# Shaping a minibinder for the RecR Toprim domain

Our target is the Toprim domain of recombination protein RecR from Synechocystis sp.

Target sequence: SVICVVSDPRDVIALEKTREFRGKYHVLGGVISPMDGIGPEQLTIQPLLHRVSQPEIKEVILAISPSVEGETTTLYLGKLLQPFTKVTRIAFGLP

Starting binder sequence: MTEAEAREELEDKALFVVKVATPLVPDLNGLKGQGKPTPKERRIAEKITEKAFEKFKEEKKKDPNLTPEEAALRYKEEIFDEAIELYKQ

Computed backbone of the complex, before any changes:
């Protein structure tokens, strides 16, 4: 299985419209935003770690917004998740 | 946008990347990366920005519409990695 990670439920809708992805989705609920007091513990990152640790998960796709905040969150997650599974990055959710 | 405004905007984006990257450093506790920038984080962001801004100016000659935000996106991974290395010092 493949999990596609997005920051916002609207991104699930956008990806479904492309018809290019047929896996599971994980919604983070935002991006890491230190100036706003939003750290990794305030997003669904722990549940994501539990999901990707499952042996049936072969790949995680990070499809977080292309802003500096979103891309930086992508880098953080890539470093964090790399020991558990294959991590791929794509840019969805363009305005 | 003036050169000074562009540098300041690039530095603000670099500071944001620094604050996201620092929780990955092993010595950090708990909710590191939240709140106001620390003096160390500011110094790291300034150092990274010196290099990044020179690259930005060179690239802007070839792409006059290049913004500091787009430059931060282009350089995000090198900023992130350098922040981790500088923070360990």
């Amino acid at each position: 299985s493949v999990i596609c990670v997005v920051s916002d439920p609207r991104d699930v809708i956008a990806l479904e419209k492309t018809r290019e992805f047929r896996g599971k989705y994980h919604v983070l609920g935002g991006v890491i935003s230190p100036m706003d007091g939003i750290g990794p513990e305030q997003l669904t990152i722990q549940p994501l770690l539990h999901r990707v640790s499952q042996p049936e998960i072969k790949e995680v796709i990070l499809a977080i917004s292309p802003s500096v905040e979103g891309e930086t969150t992508t880098l953080y997650l890539g470093k964090l998740l790399q020991p558990f599974t294959k991590v791929t990055r794509i840019a969805f959710g363009l305005p | 946008m003036t050169e000074a405004e562009a540098r300041e905007e690039l530095e603000d984006k670099a500071l944001f990347v620094v604050k996201v990257a620092t929780p990955l450093v092993p010595d950090l506790n708990g909710l590191k990366g939240q709140g106001k920038p620390t003096p160390k984080e500011r110094r790291i962001a300034e150092k990274i920005t010196e290099k990044a801004f020179e690259k930005f100016k060179e690239e802007k000659k070839k792409d006059p519409n290049l913004t500091p935000e787009e430059a931060a996106l282009r350089y995000k991974e090198e900023i992130f990695d350098e922040a981790i290395e500088l923070y360990k010092q």

Every structure and binding effect here is a computed prediction, and none should be taken as an experimental result.

## Helix 1, the following loop and helix 3

We begin with a mutant carrying F16Q, G33S and Q34D. The binder's F16, on helix 1, rests against target S33, P34, E69 and T72. In the following loop, G33 grazes target P34, and Q34 lies against target G37 and G39.

This mutant is predicted to bind worse, so the starting design remains our parent sequence. No reliable placement on the target emerges. Losing the broad aromatic surface at position 16 may be responsible, but we cannot separate that from the loop substitutions.

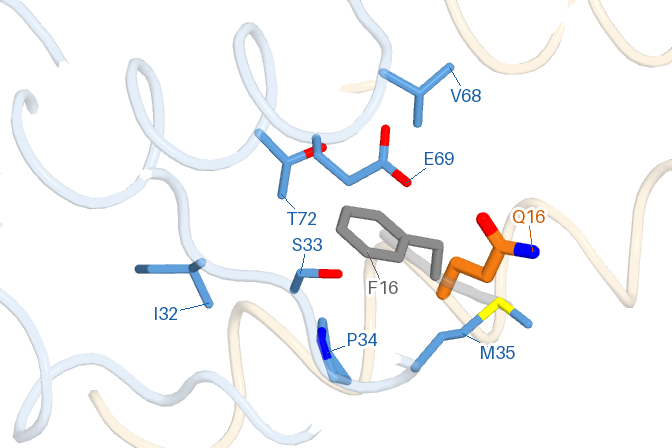
F16Q, with the old side chain in gray, the new one in orange and target residues, including P34, E69 and T72, in blue. In every panel, a dashed line is a polar contact in that particular model; some don't hold up in repeat predictions, and the text doesn't count them.

Now take V17Q alone. This valine on helix 1 sits against target T72.

The prediction is for worse binding, with no dependable pose, and we keep the valine. Its compact, nonpolar side chain probably suits the threonine's methyl group better than a long, polar glutamine does.

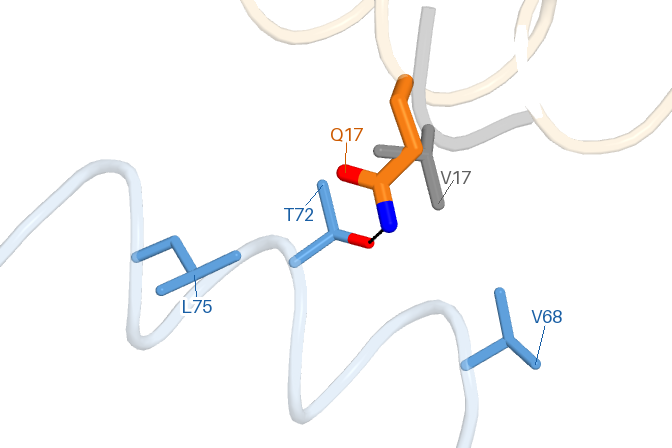
V17Q beside target V68, T72 and L75.

Next come P23L, D27E and K76L. On helix 1, P23 only brushes target Y76, while loop residue D27 has no lasting contact. On helix 3, K76 lies against target E71 and L75 and forms a salt bridge with that glutamate.

This mutant is predicted to bind far better, and it becomes the parent sequence. The binder's L23 packs against target P40 and Y76, its L76 meets target V68, E71 and L75, and E27 stays free. Added nonpolar packing seems to outweigh the lost salt bridge, though no single substitution can take the credit.

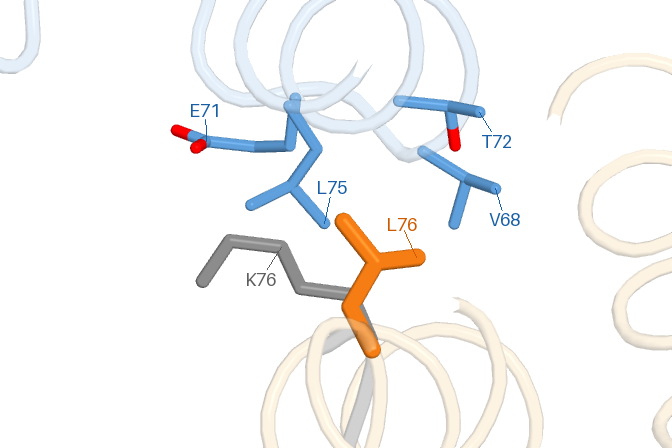
K76L among target V68, E71, T72 and L75.

What about F16N, G33N and E69K? The binder's F16 still covers target S33, P34, E69 and T72, and G33 now skims target E41. The binder's own E69, on helix 3, sits near the like-charged target E69.

Predicted binding is worse, and the parent sequence stands. N16 touches only target M35, while N33 and K69 graze target P34 and V68, respectively. Elsewhere, binder K13 gains a salt bridge to target E69, and binder Q34 meets target P34 and hydrogen-bonds to the backbone of target G39. Those gains apparently cannot make up for the missing ring.

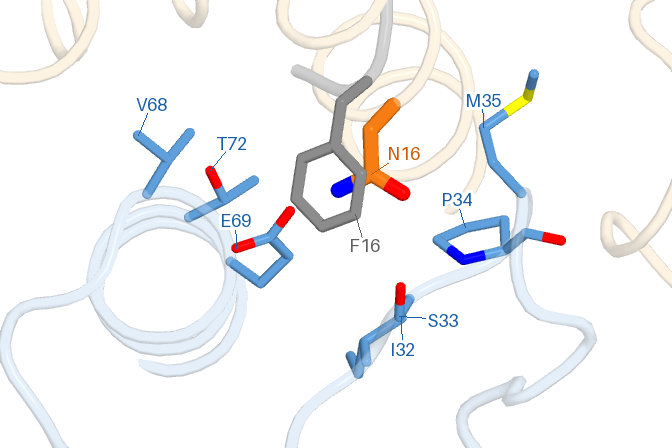
F16N near target P34, M35, E69 and T72.

Consider L23F with E41I. The binder's L23 contacts target P40 and Y76, whereas its E41, on helix 2, has no steady partner on the target.

The pair is predicted to bind worse and is set aside. Yet F23 reaches more widely, touching target I32, P34, G39, P40 and Y76, while I41 makes no lasting contact. The contacts do not explain the loss, a reminder that touching more residues need not mean a better fit.

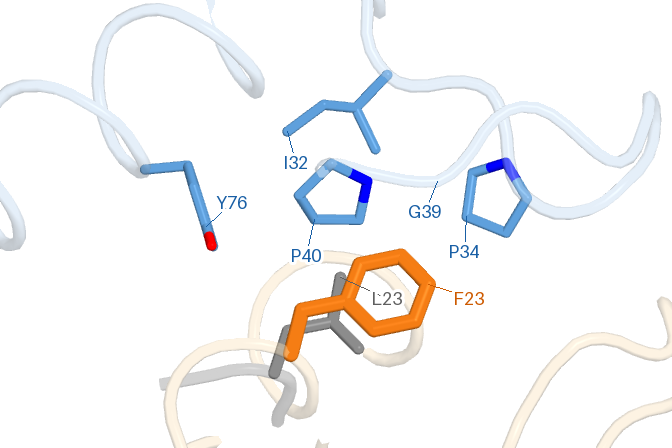
L23F with target I32, P34, G39, P40 and Y76.

Another mutant combines F16H, G33S and A71F. Again, F16 lies on target S33, P34, E69 and T72, and G33 brushes target E41. A71, on helix 3, is outside the interface.

It is predicted to bind about as well as the parent sequence, which we retain. H16 keeps target E69 and T72, S33 grazes target P34, and F71 finds no partner. Binder K13 gains a salt bridge to target E69, while binder K19 and L31 pick up target M35 and G39, respectively. Histidine looks tolerable, although opposing effects could be cancelling.

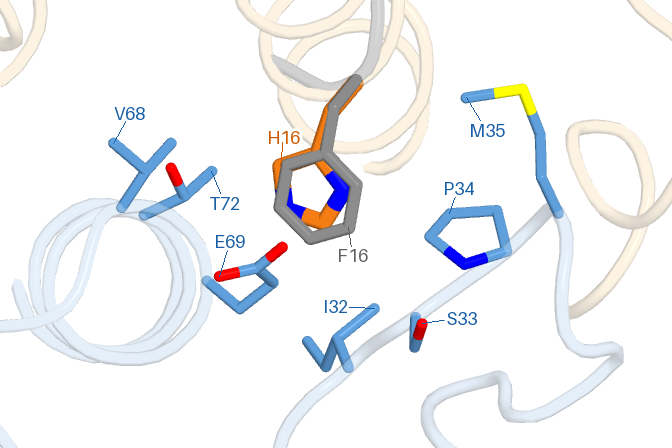
F16H alongside target S33, P34, E69 and T72.

Now we pair G33N with L76P. The loop glycine lightly touches target E41, and the leucine on helix 3 rests on target V68, E71 and L75.

Here binding is predicted to be far worse, so neither substitution stays. The binder has no trustworthy pose. Proline is the likely cause, since it lacks the backbone hydrogen-bond donor that a helix needs and gives up leucine's reach, but G33N may contribute.

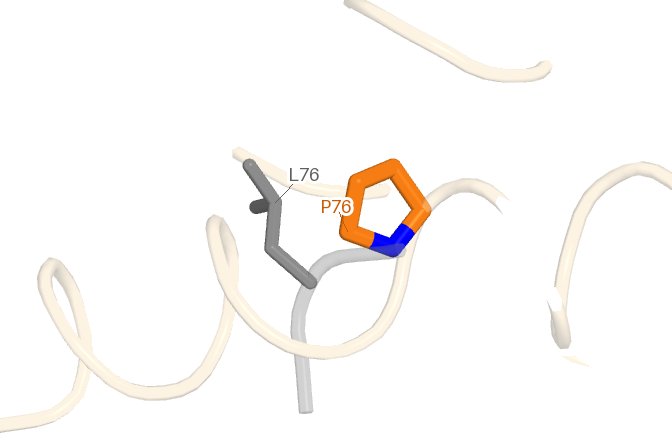
L76P, with the parent binder superimposed on the new pose.

## Around target M35 and V68, and beyond the contact surface

Let us turn to K13L and K19L, both on helix 1. K13 leans on target V68, and K19 on target P34.

This mutant is predicted to bind slightly better, and we carry both substitutions forward. L13 retains target V68, while L19 touches both P34 and M35 of the target. These partners are nonpolar, which plausibly makes leucine a somewhat better match than charged lysine.

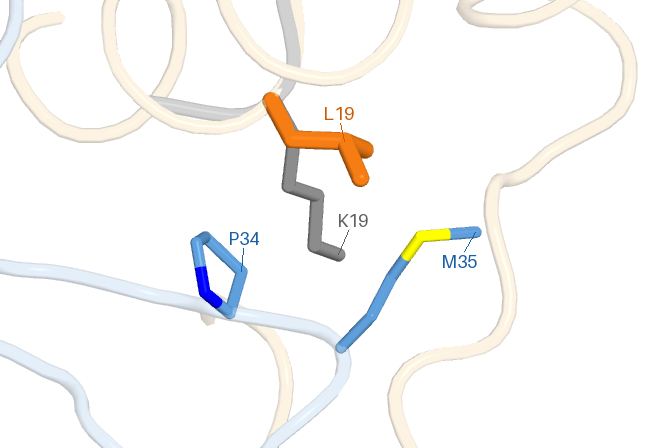
K19L next to target P34 and M35.

Then we have R7K, T49S and A72F. Neither R7 on helix 1 nor T49 on helix 2 steadily contacts the target, and A72 on helix 3 just reaches target V68.

Predicted binding is essentially unchanged, and the parent sequence stays. F72 settles against target V68. Binder F16 adds target I32 and binder L31 adds target P40 and L80, while binder I84 loses target K79. The extra packing brings no evident net benefit.

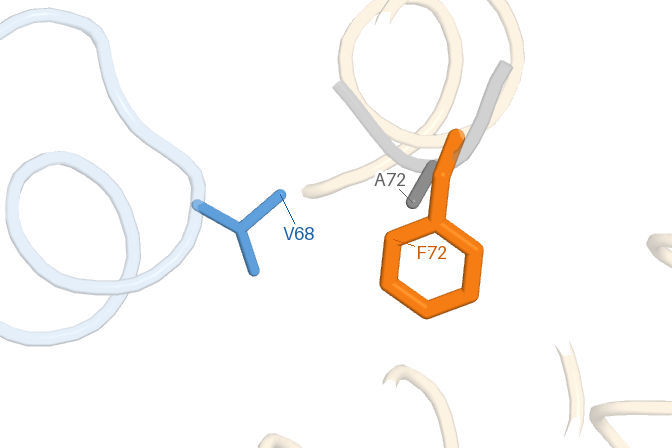
A72F beside target V68.

Here is F16H on its own, replacing the ring that contacts target S33, P34, E69 and T72.

The mutant is predicted to bind better and takes over as the parent sequence. This time we can credit histidine itself, even though it touches only target E69 and T72. Perhaps a smaller, polar ring suits those polar neighbors while preserving a flat packing surface. Its earlier neutral showing came with other substitutions and a different parent sequence, either of which could have hidden the benefit.

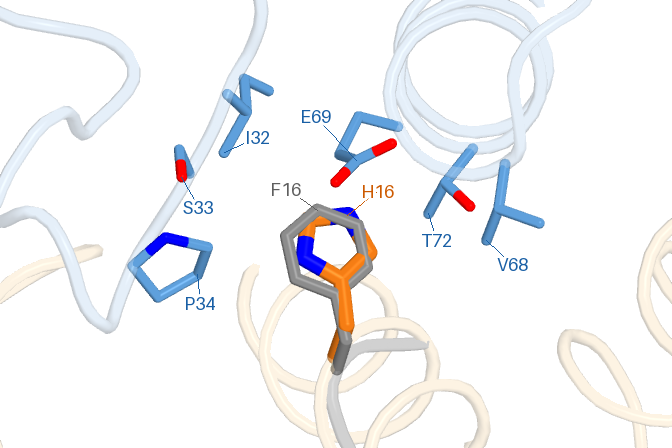
F16H with target residues including P34, V68, E69 and T72.

Next are A4E and A6D on helix 1, together with Y87L on helix 3. None of the original residues is in steady contact with the target.

Better binding is predicted, and all three enter the parent sequence. The new side chains also stay off the target, although binder L23 gains contact with target I32. Direct contacts do not explain this result. Acidic residues near the start of a helix can stabilize it, so an indirect effect is possible.

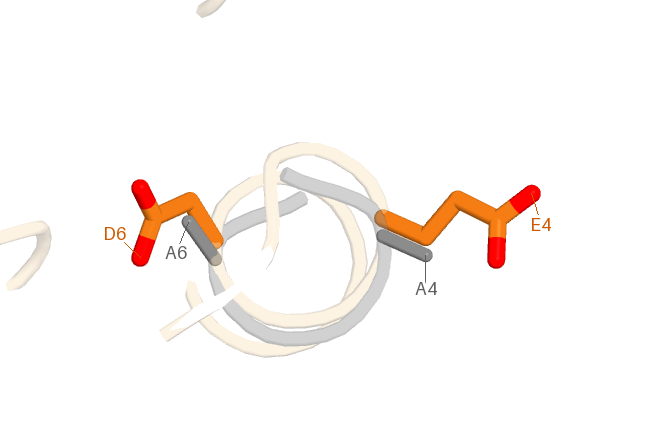
A4E and A6D, with no target residue near enough to be drawn.

Now consider R7K, L13D and E50D. Of the original residues, only L13 engages the target, at V68. R7 on helix 1 and E50 on helix 2 stand apart from it.

This combination is predicted to bind far worse and is dropped. No convincing pose is found. Two substitutions are conservative, so suspicion falls on L13D, which would put a short, charged side chain against a nonpolar valine and near the target's acidic E69.

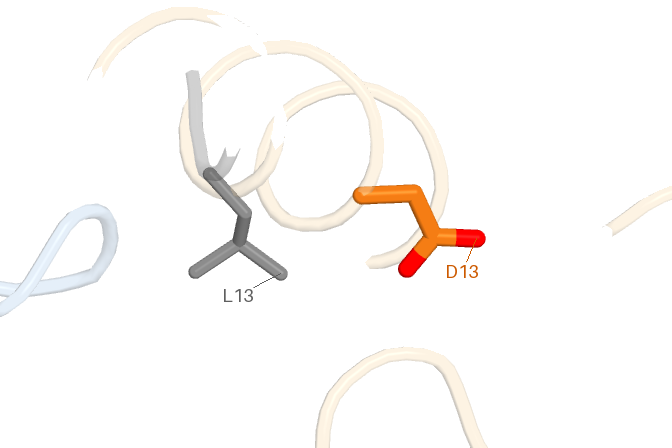
L13D, with the parent binder overlaid on the new pose.

## The surface around target P34 and T72

We move to H16N, L19I and P37V. The binder's H16 touches target E69 and T72, L19 spans target P34 and M35, and loop residue P37 also meets that methionine.

The mutant is predicted to bind worse, leaving the parent sequence in place. N16 merely grazes target P34 and M35, I19 keeps only target P34, and V37 has no stable contact. Binder L24 and L73 gain target L80 and S67, respectively, but L23 loses target I32. Thinner packing around target M35 and the absent ring at binder position 16 are both plausible causes.

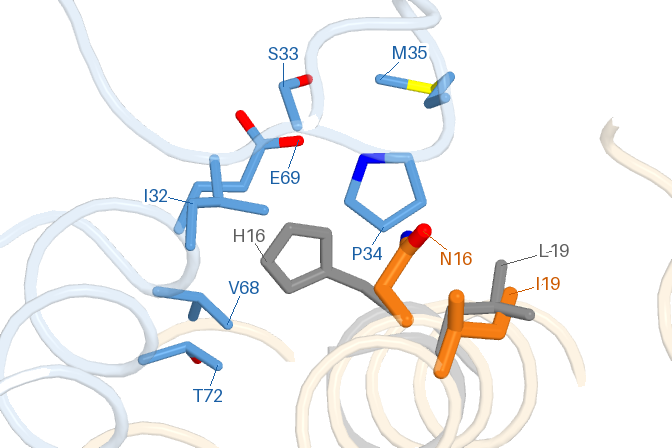
H16N and L19I near target P34, M35, E69 and T72.

What happens with V20M, L24M and F80N? On helix 1, V20 nestles among target I32, P34, T72 and Y76, and L24 meets target Y76 and K79. On helix 3, F80 covers target T72, L75, Y76 and K79.

The prediction is far worse binding, without a reliable pose, and we keep the original residues. Asparagine probably removes central hydrophobic packing, and methionine may crowd the valine's space, but their effects cannot be untangled here.

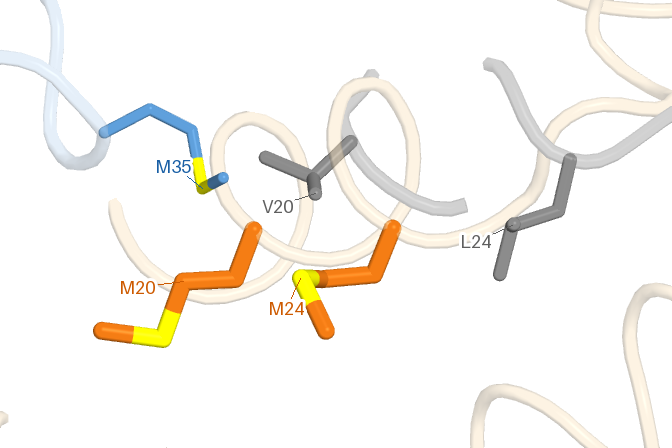
V20M and L24M with target M35, the parent binder being superimposed on the new pose.

Take H16Y, K32R and D81E. H16 rests on target E69 and T72, loop residue K32 brushes target E41, and D81 on helix 3 forms a salt bridge with target K79.

This mutant is predicted to bind worse and is not adopted. Y16 hydrogen-bonds to the backbone of target I32 and E69 and contacts target P34, V68, E69 and T72. R32 forms a salt bridge with target E41, E81 preserves the one with target K79, and binder Q34 gains target G39. However, binder F80 loses target K79, and the E69 residues of the two chains approach each other. That lost packing and charge repulsion may outweigh the new bonds.

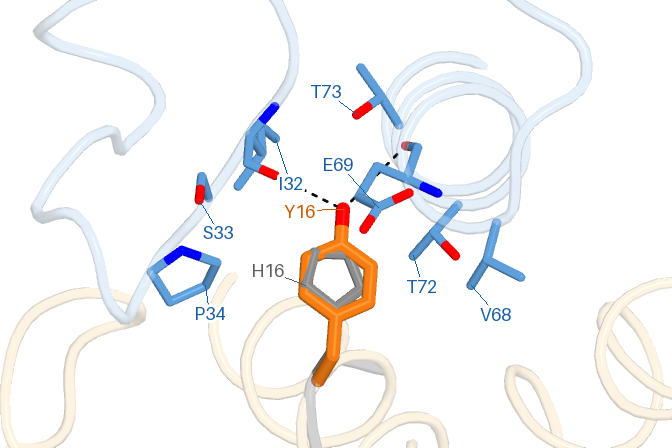
H16Y among target residues including I32, P34, V68, E69 and T72.

## The whole interface

Our best design carries A4E, A6D, K13L, F16H, K19L, P23L, D27E, K76L and Y87L. It has a confidently modelled interface and is predicted to bind far better than the starting binder.

Final binder sequence: MTEEEDREELEDLALHVVLVATLLVPELNGLKGQGKPTPKERRIAEKITEKAFEKFKEEKKKDPNLTPEEAALRYLEEIFDEAIELLKQ

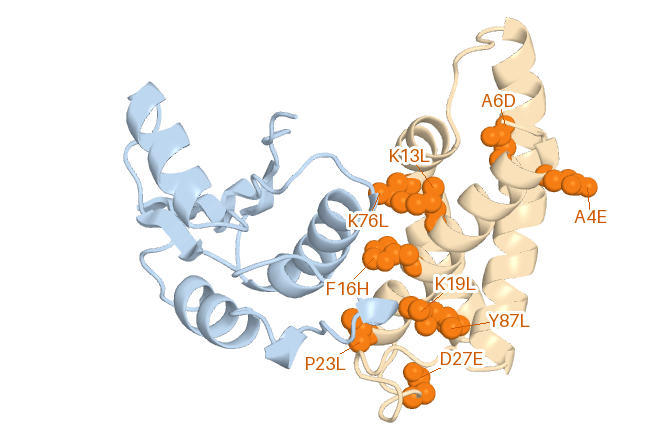
The final complex, with the target in pale blue, the binder in pale orange and side chains that differ from the start as orange spheres.

So what does this target want? The predictions favor a largely nonpolar face built from two helices. On helix 1, leucines at 13 and 19 cover target V68, P34 and M35, while V20, L23 and L24 gather around target Y76. At position 16, they favor histidine's compact, polar ring against target E69 and T72, and in the loop, P37 rests on target M35. On helix 3, L73, L76 and F80 follow the target helix from V68 to K79, with acidic E77 and D81 pairing with target R89 and K79, respectively.

The predictions argue against glutamine at binder position 17. With less certainty, because these substitutions came in groups, they also discourage aspartate at 13, amides or tyrosine at 16, methionine at 20 and 24, phenylalanine at 23, proline at 76 and asparagine at 80. Overall, they favor intact helices and side chains sized to their sites over simply adding contacts.